Notes on a nanobody against a Pedobacter XRE family regulator

The next-to-last residue of this target is a phenylalanine, and its aromatic ring is the landmark of the binding site. It sits in a loop at the chain's C-terminal end, and side chains from two CDRs and the framework of the binder gather around it. The target is an XRE family transcriptional regulator from Pedobacter, and the sequence shown may be only one domain of it. The binder is a nanobody. Every structure and outcome here is computed, and no experiment has yet checked any of them.

Target sequence: MKYKEMKLTFGQKFVLLRQIADRTEAETALLLKKRLDSYLKHEADFLYPTEALLRRTASLYGLSYQELLEFGEFD

Starting nanobody sequence: QVQLVESGGGLVQAGGSLKVSCAASGRTSDIAIMAWFRQAPGKEREFVSGILNERITHYADSVKGRFTISRDNTKNTVSLQMDSLKPEDTAVYYCAALTLDRGSSSGGRIEDYWGQGTQVTVSS

The predicted pose of the binder on its target:
Amino acid sequence: MKYKEMKLTFGQKFVLLRQIADRTEAETALLLKKRLDSYLKHEADFLYPTEALLRRTASLYGLSYQELLEFGEFD
Amino acid sequence: QVQLVESGGGLVQAGGSLKVSCAASGRTSDIAIMAWFRQAPGKEREFVSGILNERITHYADSVKGRFTISRDNTKNTVSLQMDSLKPEDTAVYYCAALTLDRGSSSGGRIEDYWGQGTQVTVSS
């Protein structure tokens, strides 16, 4: 059973994964095929990601889709 | 890969204060989130507080306004300042870390690490 109290927003997931990968916002936006301004809105939780963006993001970081959705949850 | 060691537990009178700390070692660059959990006798382990970075923090409702999570200057140590302590806060306090291993051959891996715990006892 996972503890869900640290359920991260999608923006928080974008920021943490990018920082762990040691990439800039611009580099990450390019890899995700997003304009930088749109990507920055995702990091700030001002724009809700599509499933397609989430699947590209999971692939970028070597995670399954479900692992991305659960990122932040302690077991 | 990551080791967590808690310190600072002890016996304190109700209404008092105590600070517990957690030192991380090993592959600390992989740490995404650090958190505190606690477990009282006969109860399930429960979330207390978590920190993503110095500005993004989470608290269980039962400790909001009384407990403050923080990281020190090294970012390898997380602390929990516990004020206005109640007997109900008596528990073993565990440090936890969530990591992402960016291993190229097997892809990313999300893992959680736990310390051995430190006892906090609040007398009435």

Residues are numbered sequentially along each chain, not by an antibody scheme. The landmark is F74 of the target. In the starting model, the binder's I33, A35, F37, A96, L98, D112 and W114 all lie against it. Next to it, the target's L16, I20, L63 and F71 offer a greasy surface to CDR1, CDR2 and CDR3. On another side, the target's N-terminal loop, with M6 and L8, meets CDR1, CDR2 and the framework residue F47. Each design below is compared with the parent sequence, meaning the best one so far.

The first design carries the edit H58Y. H58 is in CDR2, where it lies against the target's M6. With tyrosine there, predicted affinity rises, and Y58 becomes part of the parent sequence. Y58 keeps the contact with M6 and adds a hydrogen bond to the target's Q12, while the binder's A32 loses its contact with F71. A likely reason is that tyrosine brings a larger, less polar surface to M6.

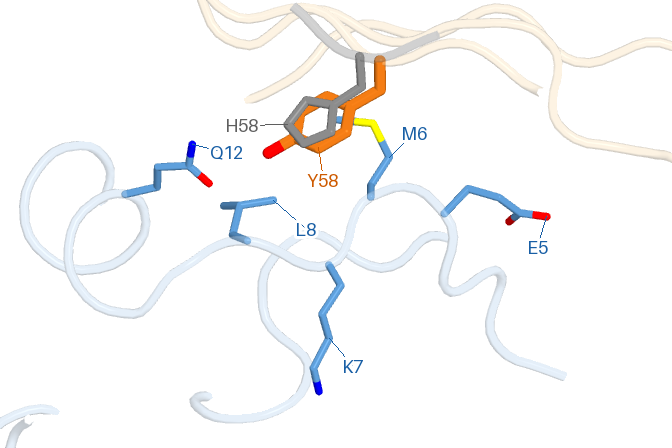
H58Y in close-up, with the old side chain in gray, the new one in orange and the target's E5, M6, K7, L8 and Q12 in blue. These views use one predicted model apiece and draw its polar contacts as dashes; the text follows the consensus of the predictions, so the two can differ.

The next design has A96W. A96 is in CDR3, and its small side chain rests against the target's F74. This design ranks far lower than the parent sequence, which stays as it was. The model finds no reliable placement for it, so there are no new contacts to read. Tryptophan is much larger than alanine, and the space beside F74 may simply be too small for it.

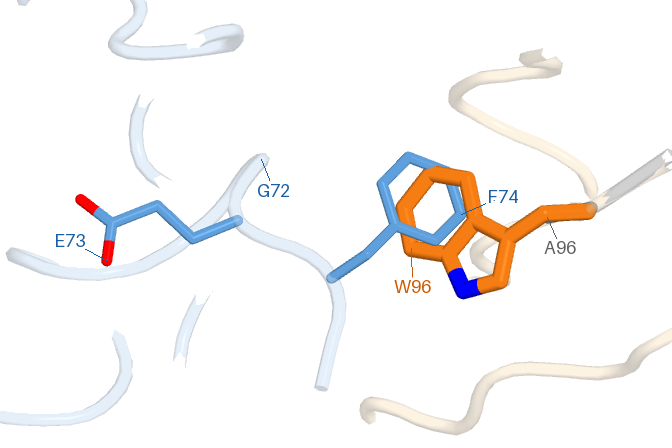
A96W laid onto the earlier design's pose, with the target's G72, E73 and F74.

At the same position, A96S swaps the alanine that touches F74 for a residue of nearly the same size. Computed binding goes down sharply, and the edit is dropped. Again the model can't place the nanobody with any certainty. Size is a weak explanation here; serine's polar hydroxyl, set against an aromatic ring, is a more plausible one.

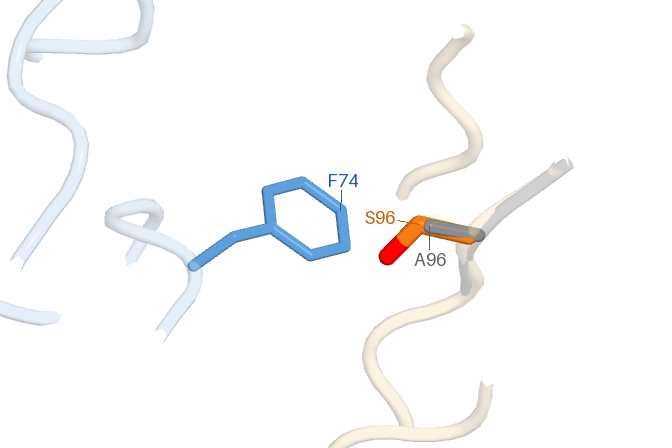
A96S laid onto the earlier design's pose, with the target's F74.

A96M puts a long, flexible, nonpolar side chain in the same place against F74. It is a much poorer predicted binder than the parent sequence, and A96 stays. The predicted pose is too uncertain to give contacts. Methionine is greasy enough for the neighborhood, so its extra length is the likelier problem.

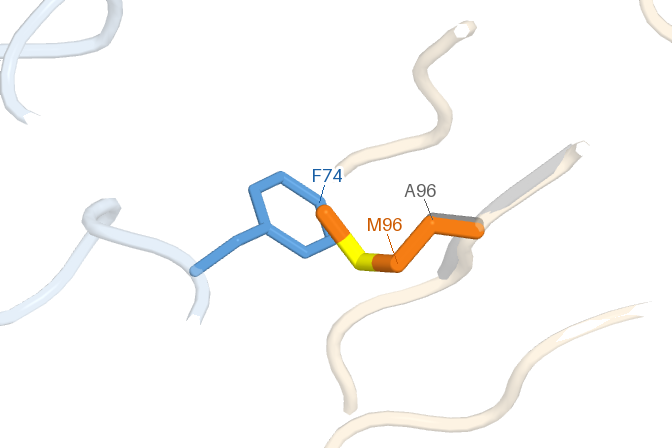
A96M laid onto the earlier design's pose, with the target's F74.

G50D moves to CDR2. G50 has no side chain and only grazes the target's M6. Predicted affinity falls steeply, and the parent sequence is unchanged. The model no longer settles on a trustworthy pose. Aspartate adds both bulk and a negative charge close to a nonpolar methionine, and either could be the cause.

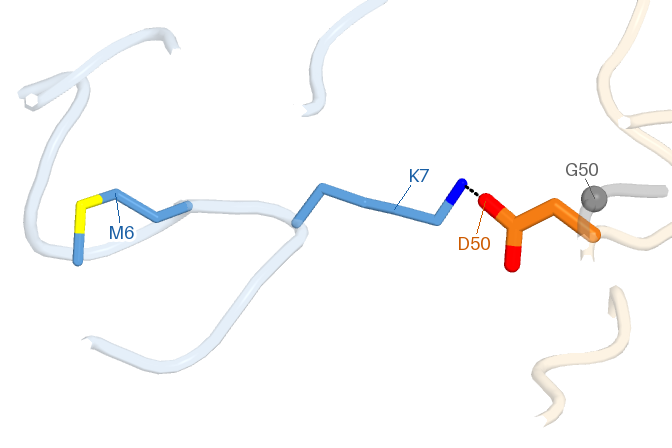
G50D in close-up, with the target's M6 and K7.

L52F is also in CDR2. L52 reaches the target's L8, Q12 and L16. The design ranks lower than the parent sequence, by a clear but not drastic margin, and L52 is kept. F52 still meets L8 and L16 but no longer touches Q12. The broader, stiffer ring probably fits this surface less well than leucine does.

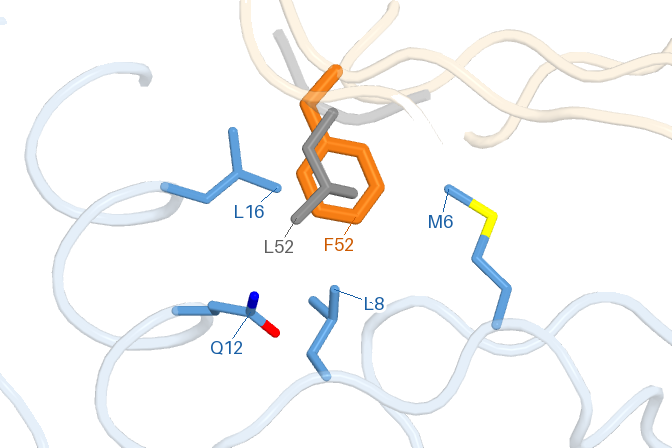
L52F in close-up, with the target's M6, L8, Q12 and L16.

Y58Q returns to the position opposite M6, where Y58 also hydrogen-bonds to Q12. This is a poorer predicted binder, and Y58 stays. Q58 keeps both of those contacts and even adds a hydrogen bond to the backbone of the target's K7, while the binder's N53 gains one to Q19. Elsewhere, I33 loses G72 and F37 loses Y3. More hydrogen bonds evidently don't make up the difference; glutamine's more polar side chain may suit M6 less well.

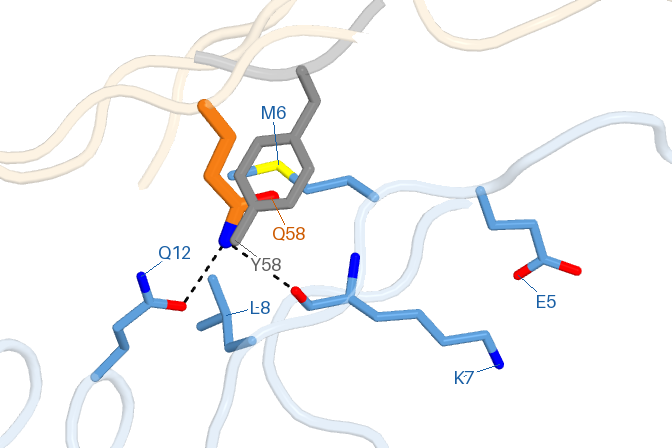
Y58Q in close-up, with the target's E5, M6, K7, L8 and Q12.

D112G strips the side chain from a CDR3 residue. D112 lies against the target's F74 and D75 and hydrogen-bonds to the backbone of D75, although its negative charge is also close to that of D75. Computed binding drops by a wide margin, so D112 remains. No dependable pose comes out of the model. Glycine can't make the side-chain hydrogen bond, and that loss appears to outweigh any relief from having two like charges close together.

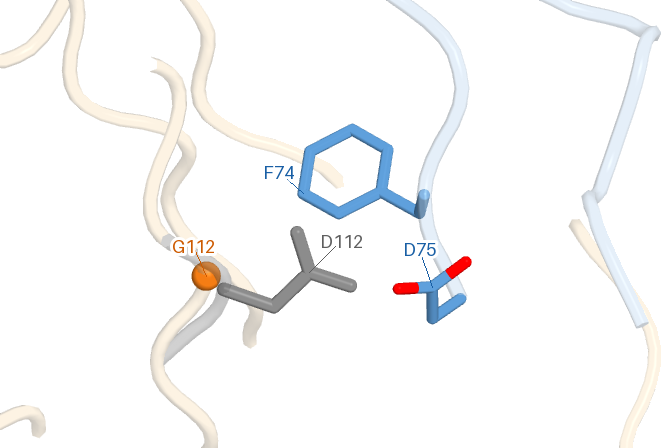
D112G laid onto the earlier design's pose, with the target's F74 and D75.

I51V trims one carbon from a CDR2 residue that makes only slight contact with the target's M6. The design ranks far below the parent sequence and isn't carried forward. The predicted pose shifts, and V51 has no lasting contact with the target. So small a change at so marginal a contact doesn't account for the size of the drop, and the contacts offer no explanation.

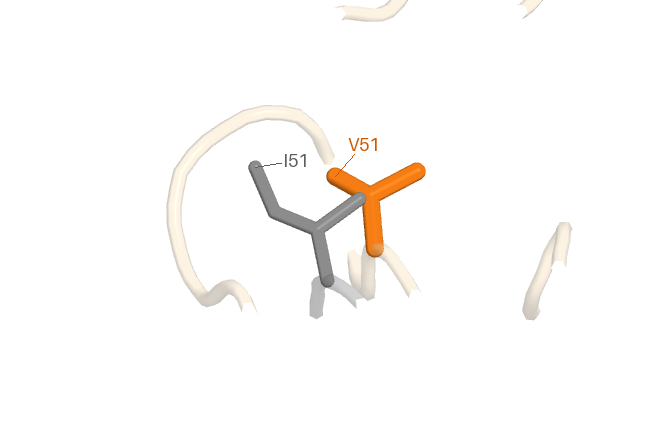
I51V in close-up, with no target residue near enough to be drawn.

A35F enlarges a CDR1 residue whose small side chain sits against F74. Predicted affinity falls a long way, and A35 is retained. The model is left without a pose it can support. Phenylalanine is far bulkier than alanine, so crowding is the natural suspicion.

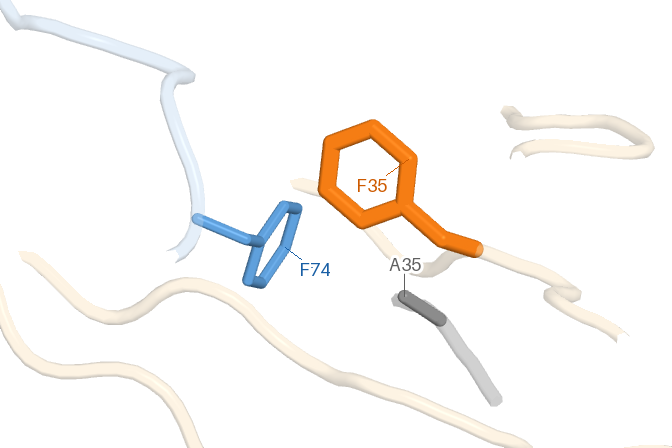
A35F in close-up, with the target's F74.

I110M concerns a CDR3 isoleucine that lies against the target's L63 and F71. It proves a much poorer predicted binder, and I110 stays in the parent sequence. M110 keeps F71 and touches E67, but it loses L63, and the binder's L98 lets go of F71. Methionine's unbranched chain probably fills the space by L63 less well than isoleucine does.

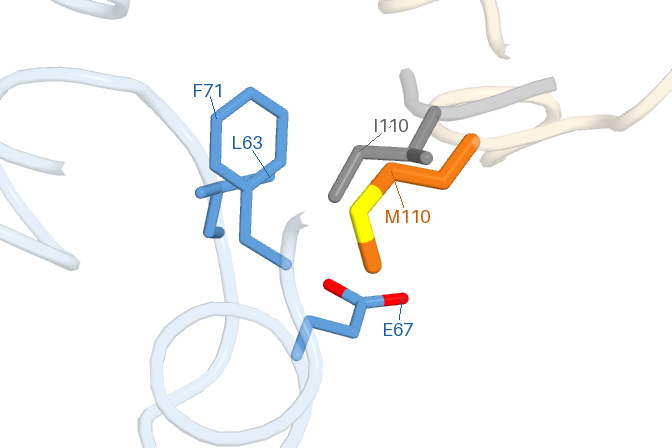
I110M in close-up, with the target's L63, E67 and F71.

A97M lengthens a CDR3 residue that only brushes F74. Computed binding is practically unchanged, so the parent sequence is kept. M97 still does no more than brush F74. Around it, A32 gains a contact with F71 while L98 loses one. The side chain seems to lie at the rim of the interface, where extra length neither helps nor harms.

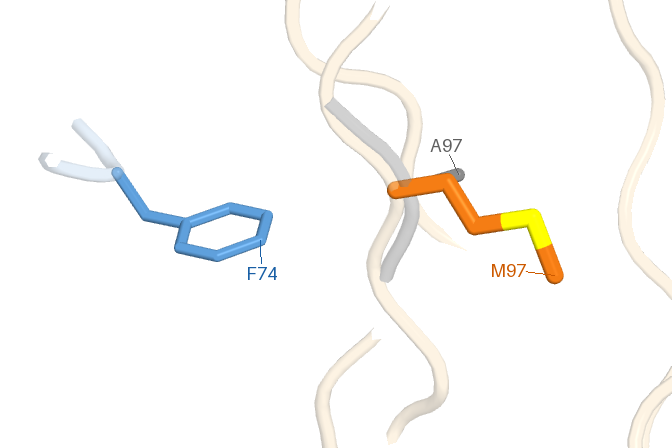
A97M in close-up, with the target's F74.

L98Q swaps a greasy CDR3 residue for a polar one. L98 lies against the target's F71, G72 and F74. The design ranks higher than its parent, and Q98 is carried forward. Q98 gives up F71 but keeps G72 and F74, and its side chain hydrogen-bonds to the backbone of G72 and E73. The binder's A32 now meets F71 and L100 reaches L17 and L63, while I33 loses L16 and G72. The likely gain is that glutamine can satisfy polar backbone groups that leucine can't.

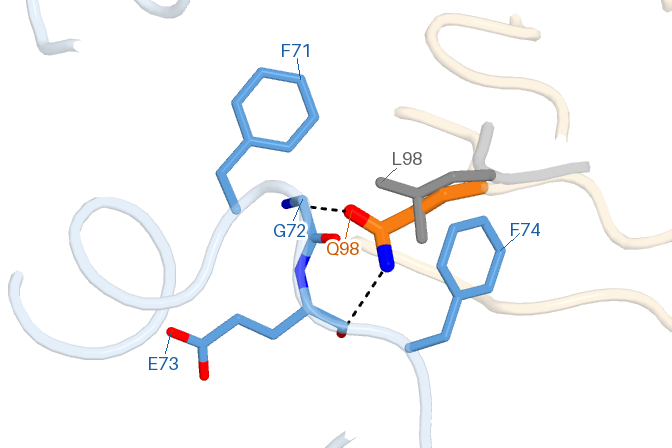
L98Q in close-up, with the target's F71, G72, E73 and F74.

I33T changes a CDR1 residue that touches the target's M6, L8, F71 and F74. Predicted affinity plunges, and I33 is kept. The model offers no pose firm enough to read. Threonine is smaller and more polar than isoleucine, a poor exchange in such nonpolar company.

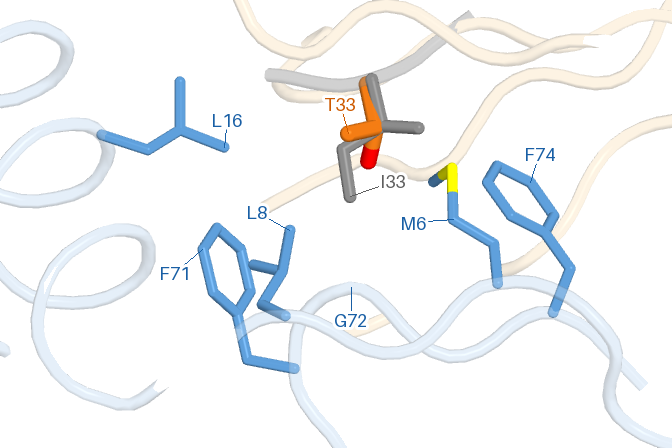
I33T in close-up, with the target's M6, L8, L16, F71, G72 and F74.

I110V goes back to the CDR3 isoleucine, which now meets the target's L63, E67 and F71. Here too the design ranks far lower, and I110 stays. V110 holds on to F71 alone. Farther away, Y58 gains a packing contact with Q12, F37 and R45 both lose Y3, and L52 loses L8. Valine keeps the branched shape but is shorter, which may be why it misses L63.

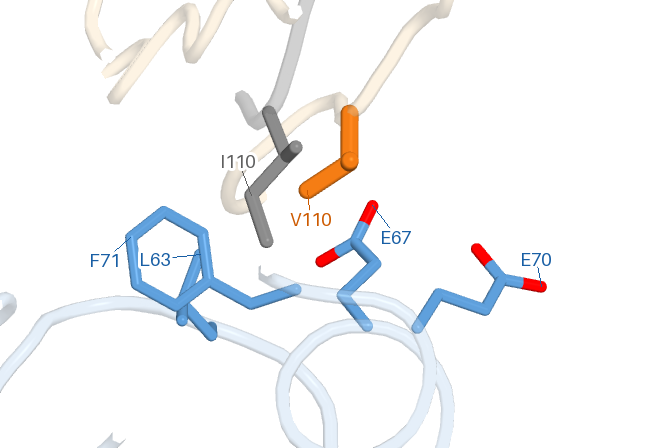
I110V in close-up, with the target's L63, E67, E70 and F71.

Y58L replaces the tyrosine that touches M6 and hydrogen-bonds to Q12. The result is level with the parent sequence, which therefore stands. L58 keeps M6 but has no hydrogen bond to Q12. Other contacts change too: I33 gains L16, while E46 and F47 gain K4; F37 and R45 lose Y3, and L52 loses Q12. A nonpolar side chain against M6 seems to be enough here, with the hydrogen bond counting for little overall.

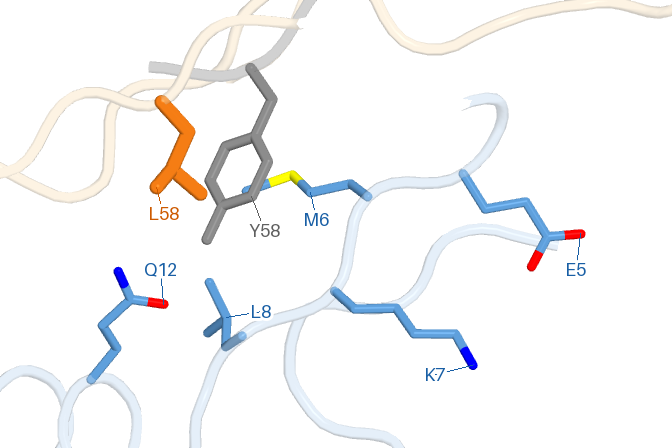
Y58L in close-up, with the target's E5, M6, K7, L8 and Q12.

The best design overall is therefore H58Y/L98Q, which ranks far higher than the starting nanobody. Its interface is predicted with moderate confidence.

Final nanobody sequence: QVQLVESGGGLVQAGGSLKVSCAASGRTSDIAIMAWFRQAPGKEREFVSGILNERITYYADSVKGRFTISRDNTKNTVSLQMDSLKPEDTAVYYCAAQTLDRGSSSGGRIEDYWGQGTQVTVSS

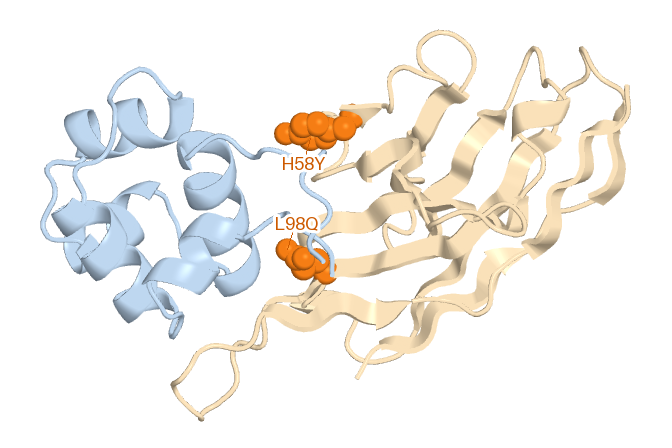
The whole final complex, with the target in pale blue, the binder in pale orange and the side chains that differ from the start shown as orange spheres.

What the predictions favor is a snug, mostly nonpolar fit around the target's F74, with polar groups placed where the target's backbone can meet them. Beside F74, keep A96, since serine, methionine and tryptophan all fail there, and keep A35 rather than a bulky phenylalanine. I33 should stay nonpolar among M6, L8, F71 and F74. I110 suits the patch formed by L63, E67 and F71, and both a shorter and an unbranched replacement cost a great deal. In CDR2, leucine is preferred to phenylalanine at position 52. Position 58 needs a sizeable, largely nonpolar side chain against M6: tyrosine and leucine come out level, while histidine and glutamine do worse. Along the C-terminal loop, the side chains of Q98 and D112 hydrogen-bond to the target's backbone, and both are worth keeping. Avoid adding a charged side chain at G50, and leave I51 alone even though the reason is unclear. Position 97 tolerates change, which makes it a safer place to vary than the tightly packed residues around F74.